The starting design is a 65-residue minibinder that lays two helices against its target, a phage Gp36 family protein from Dysgonomonas sp. All structures and binding outcomes here come from computation rather than experiment.

Target: MLVTVEELGKTSLYPELIKKITRDDQEAAELQILAAESLVKSYMSKYDLDAIFGTTESEPTFKGSDVNLIKKVVKIIASYYLVRLSNPNVNIELYRADYEDAIDWLKDLQAGSVNPSLPYRPDDPDTPEDESAGDVWWGSNVKRKQNFD

Starting binder: NLRADVERLEARFERLQESVRELEEILRELRGSPQGEYFLEYLEDVRALRDAVRRWRDAARRAAQ

Predicted structure:
Amino acid sequence: MLVTVEELGKTSLYPELIKKITRDDQEAAELQILAAESLVKSYMSKYDLDAIFGTTESEPTFKGSDVNLIKKVVKIIASYYLVRLSNPNVNIELYRADYEDAIDWLKDLQAGSVNPSLPYRPDDPDTPEDESAGDVWWGSNVKRKQNFD
Amino acid sequence: NLRADVERLEARFERLQESVRELEEILRELRGSPQGEYFLEYLEDVRALRDAVRRWRDAARRAAQ
Repeated sequence: MLVTVEELGKTSLYPELIKKITRDDQEAAELQILAAESLVKSYMSKYDLDAIFGTTESEPTFKGSDVNLIKKVVKIIASYYLVRLSNPNVNIELYRADYEDAIDWLKDLQAGSVNPSLPYRPDDPDTPEDESAGDVWWGSNVKRKQNFD
Repeated sequence: NLRADVERLEARFERLQESVRELEEILRELRGSPQGEYFLEYLEDVRALRDAVRRWRDAARRAAQ
């Protein structure tokens, strides 16, 4: 897991509210974080997800600064998932709006409009030849029609 | 298309900026409470996303010249 329950509990979903929503079940809170991570992964198929998010057997291994942005996006989404489960006097529309903005950024990432410095998936034969330069990736797919000649 | 990317990222930035303004207003109401400390952390996460979108918009503008 890239994001822990403790890290999430430092957001607007303070620890006592998280306990109330999940009935003091840390595994229930972890399931919402895992759901958020799974959604984020679904936009990131070209990247090395095991290095970024870890596996059941290993911790995340990539330490680049753009991993922190991925963590923040996961936290925004997970906060919405938790608020959605509860019926407290919480402004769910605020969290929904931020959730939608996070999804829009993920769509831009998937489309290649944004190119965070993250490791690409290693053994994909469809990976662009220039897998060593994340910045170069920004132009390869977008310039496809411009590079016909 | 880099120009379409610039326009789309501009719109994304404007929505995030509006969200940050709304969160800042809510934080002012929560000042001095334990909830305010946690809410500040959330606001910082949304600010980070806004700042990242601004960075990518600026990079797209430079590439589109």

On binder helix 1, R8, R12 and R15 form salt bridges along the target's acidic stretch of D101, D104 and D108. On helix 2, Y38 rests on the target loop around K10, while Y42 reaches between target I76 and Y95 and hydrogen bonds to D98. Binder D45 pairs with target K72 and K75, and L49 lies against A102 and W105. This design is the first lead.

## Step 1: E22F + Y42H

Predicted affinity decreases. On helix 1, F22 makes fuller contact with target L94 than glutamate did. H42 keeps the hydrogen bond to target D98 but loses T11, S12 and I76. The smaller ring may leave space unfilled, though neither mutation is tested alone.

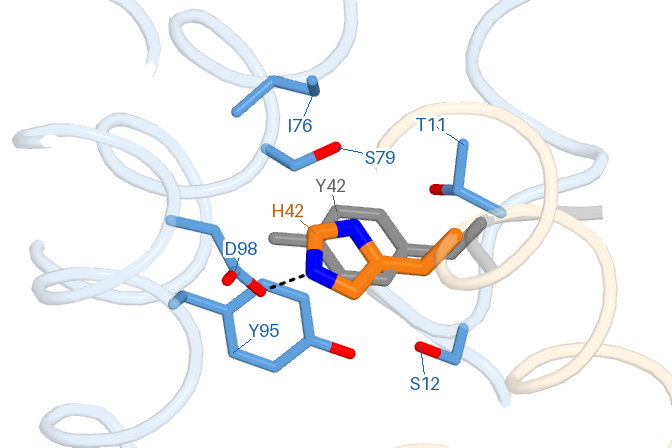
Y42H near target T11, I76, Y95 and D98, with the old side chain in gray, the new in orange and target residues in blue. In every panel, a dashed line is a polar contact in that particular model; the description keeps to bonds found in a majority of the models.

## Step 2: R15M + Y42R + L49F

The model finds this variant far less likely to bind and cannot place it reliably. Methionine cannot keep R15's salt bridges to target D101 and D104, R42 brings charge into a partly nonpolar site, and F49 adds bulk beside target W105. Any could be responsible.

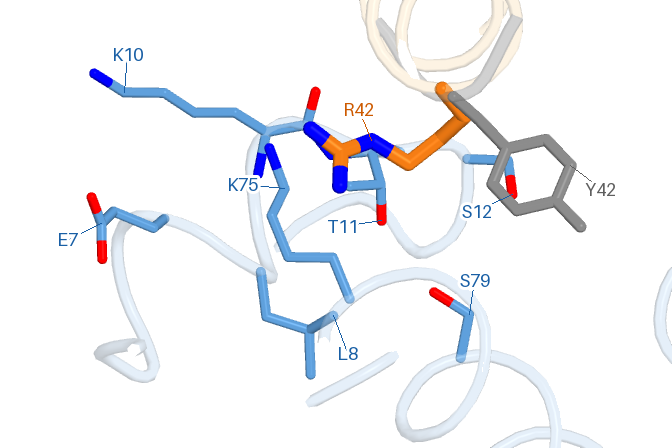
Y42R overlaid on the earlier pose, near target K10, T11, K75 and S79.

## Step 3: Q35M + E44D

Predicted affinity increases, and this variant becomes the current lead. On helix 2, position 35 moves from target Y14 to P15 and I18, nonpolar partners that suit methionine. Position 44 has no lasting contact before or after. Binder Y38 also gains target I18 and Y42 gains S79, so the benefit may be spread along the helix.

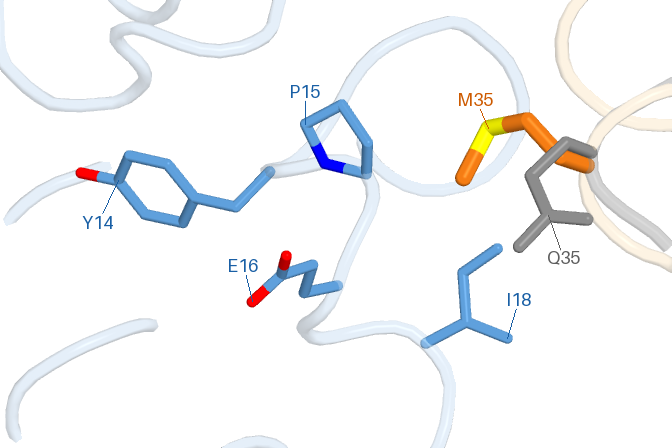
Q35M beside target Y14, P15 and I18.

## Step 4: I26M + Y38F

Predicted affinity falls sharply. M26, on helix 1, only grazes target Y14 and L94. Without its hydroxyl, residue 38 leaves target G9, K10 and I18 for S12. Either mutation could account for the drop.

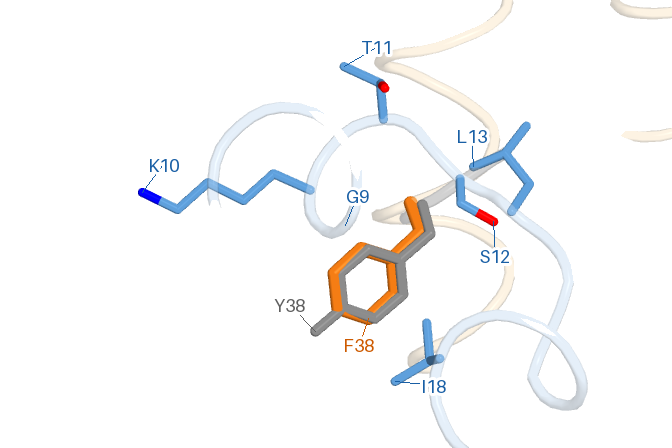
Y38F near target G9, K10, S12 and I18.

## Step 5: I26M + R55A

Binding again becomes much less likely in the model. M26 now rests against target L94, but A55 gives up the salt bridge to target D66, and the helix 2 contacts with I18 and S79 disappear. I26M is common to this drop and the last, which makes it suspect without proving it harmful.

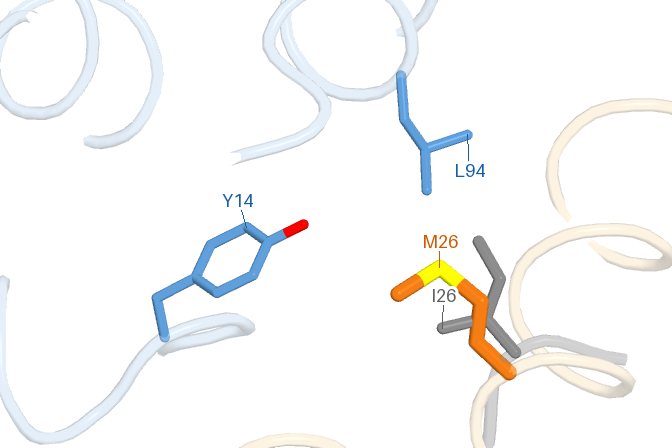
I26M with target Y14 and L94.

## Step 6: Y38S + D45A

Predicted affinity drops steeply, and no dependable pose emerges. Serine removes the ring that covered target G9, K10 and I18, while alanine removes the charge that paired with K72 and K75. This step cannot separate the two losses.

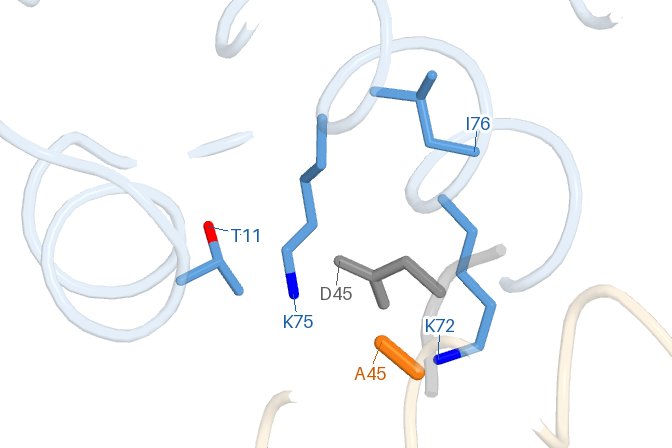
D45A overlaid on the earlier pose, near target K72, K75 and I76.

## Step 7: L30Y + W56Q

By the model, this variant is more likely to bind, and it takes over as the current lead. Position 30 stays off the target. Late in helix 2, W56 lay against target V114, N115 and P116; the slimmer, polar Q56 keeps V114 and hydrogen bonds to D108. The pose shifts too: binder R15 gains a salt bridge to target D98, while R12 loses its bridge to D104. The improvement may reflect this reseating.

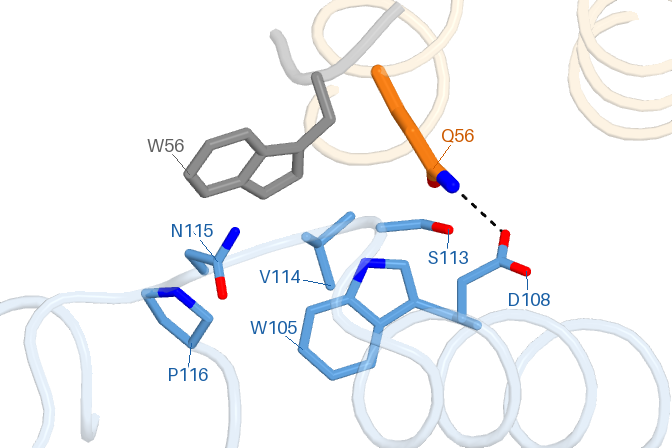
W56Q near target D108, V114, N115 and P116.

## Step 8: V6A + Y38F

Predicted affinity is essentially unchanged, so the current lead stays. Binder position 6 does not engage the target. F38 keeps target G9 and K10 and trades Y14 and P15 for S12, suggesting that the hydroxyl is dispensable in this lead.

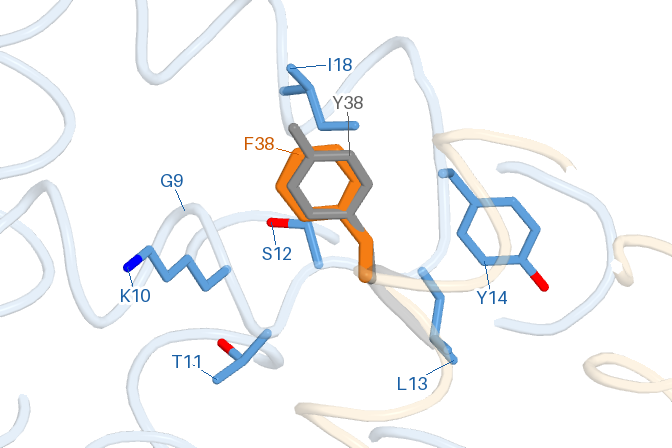
Y38F near target G9, K10, S12 and Y14.

## Step 9: R12E + Y42E

A large decrease in predicted affinity follows, leaving the pose uncertain. Binder R12 paired with target D108, and Y42 hydrogen bonded to D98. Both mutations put negative charge beside those aspartates, making repulsion a plausible cause, along with the loss of the ring.

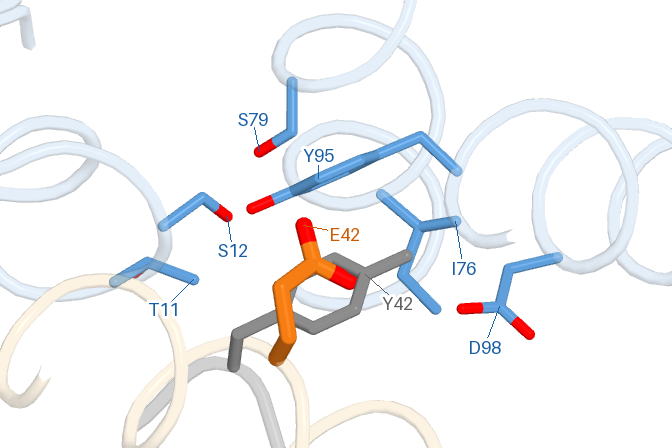
Y42E among target I76, S79, Y95 and D98.

## Step 10: F39L + E41Y

The modelled likelihood of binding holds steady, and neither mutation is kept. On helix 2, L39 exchanges faint contacts with target T11 and Y95 for L13. Y41 lies against target K10 and T11 as glutamate did, finding no new partner for its ring.

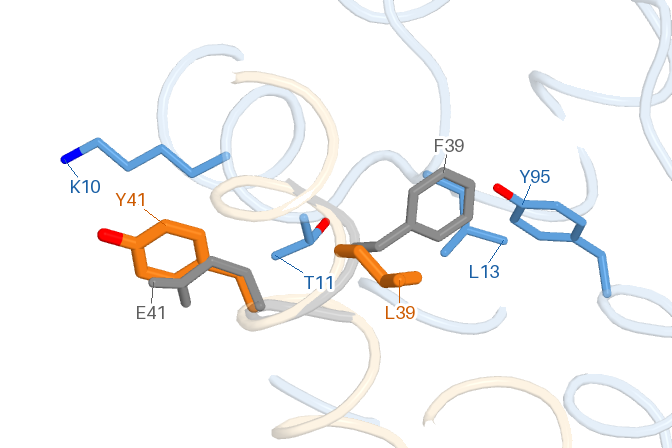
F39L and E41Y with target K10, T11, L13 and Y95.

## Step 11: E37D + Q56H

Predicted affinity stays level, as does the current lead. Either acid at binder position 37 only brushes target K10. H56 hydrogen bonds to target S113 in place of D108, while binder R15 loses its bridge to D98. Gains and losses may cancel.

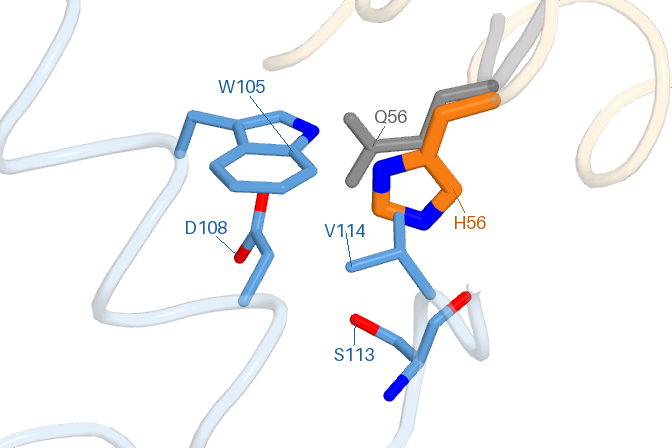
Q56H near target D108, S113 and V114.

## Step 12: L16Y + Y42S + D45G

This variant is far less likely to bind, by the model, and has no reliable placement. Y16 adds bulk beside target D101, S42 removes the ring between I76 and Y95, and G45 gives up the lysine salt bridges. Glycine may also weaken helix 2.

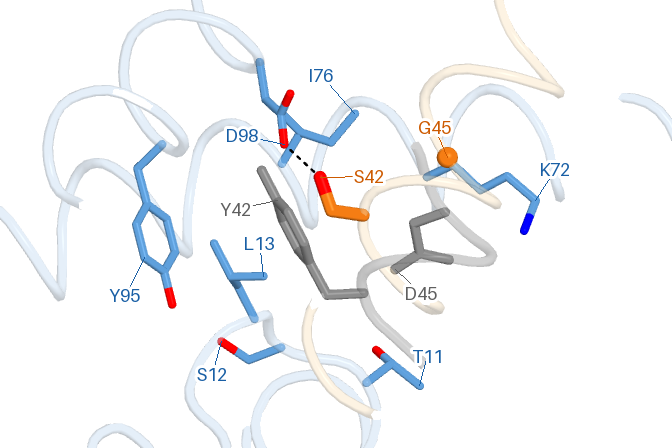
Y42S and D45G near target K72, I76, Y95 and D98.

## Step 13: I26W + D45Q + L49R

Predicted affinity decreases greatly, again without a trustworthy pose. W26 enlarges a residue that only skimmed target L94, and Q45 removes the charge facing K72 and K75. R49 puts a charge where leucine nestled among target I76, A102 and W105, which is probably costly.

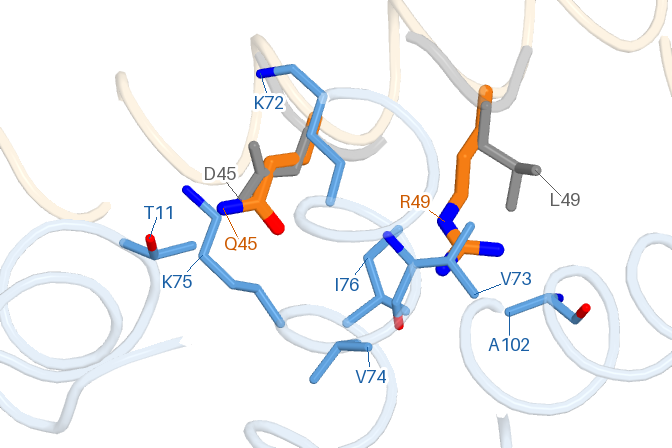
D45Q and L49R overlaid on the earlier pose, near target K72, K75, I76 and A102.

## Step 14: Y38F + D45A

Predicted affinity hardly moves, and the current lead is retained. F38 touches target K10, S12, L13 and Y95. A45 loses the salt bridges but still contacts target K72 and I76, and binder D44 now pairs with K72, perhaps compensating. This tolerance points toward Y38S as the problem in step 6, although the lead differed then.

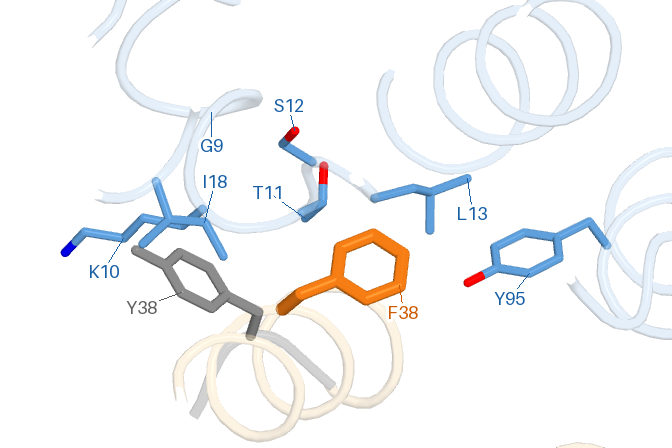
Y38F near target K10, S12, L13 and Y95.

## Step 15: G36A + Y38F + Y42H

Predicted affinity rises, giving a new current lead. A36 makes no lasting target contact but may stabilize helix 2. F38 leaves the target's K10 loop for S79, V83 and Y95, a more nonpolar site. H42 gives up target T11, S12 and S79 but keeps I76, Y95 and the hydrogen bond to D98. Nearby, binder E37 hydrogen bonds to the target's K10 backbone and F39 gains V90.

Neither ring mutation was part of an improvement earlier. The smaller histidine may make room for F38 to reach S79, though G36A could also contribute.

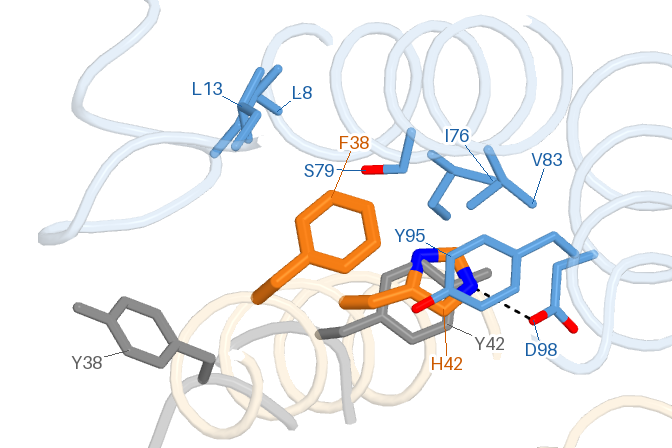
Y38F and Y42H among target I76, S79, V83, Y95 and D98.

## Step 16: E22V + M35Y

The model sees about the same likelihood of binding, so the current lead stands. V22 contacts target L94 just as glutamate did. Y35 rests on target P15, whereas methionine grazed L13, with no evident net benefit.

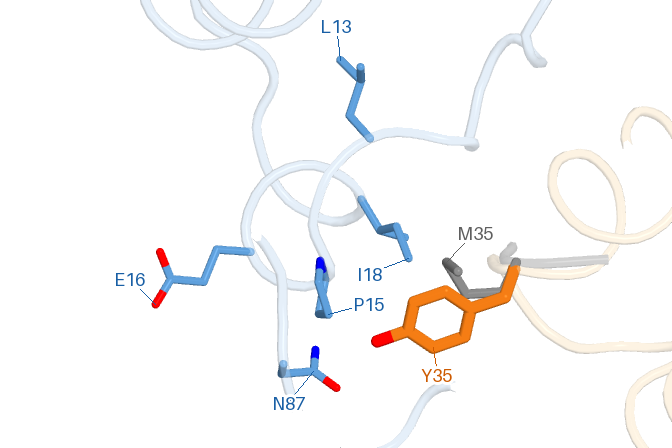
M35Y near target L13 and P15.

## What the target favors

The best design comes from step 15 and carries L30Y + Q35M + G36A + Y38F + Y42H + E44D + W56Q. Its predicted affinity is far above the starting design's, and its interface is modelled with confidence.

Final binder: NLRADVERLEARFERLQESVRELEEILREYRGSPMAEFFLEHLDDVRALRDAVRRQRDAARRAAQ

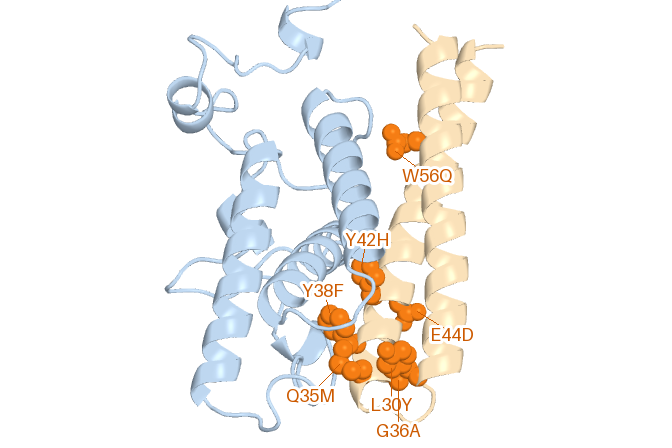
The final complex, with the target in pale blue, the binder in pale orange and the side chains changed from the start as orange spheres.

The predictions favor positive charge at binder positions 8, 12 and 15, facing the target's acidic stretch from D101 to D108. On helix 2, they favor phenylalanine at 38 against target V83 and Y95, paired with a ring at 42 that can hydrogen bond to D98. Leucine at 49 suits the patch formed by target I76, A102 and W105. Aspartate at 45 complements target K72 and K75, though alanine is tolerated in a variant where D44 steps in. At 56, glutamine and histidine both serve as hydrogen-bonding partners.

The predictions disfavor variants that remove the ring at 38 or 42, strip the positive charge from 12 or 15, or replace I26 or L49. Because these mutations always came with others, each is a caution rather than an isolated effect.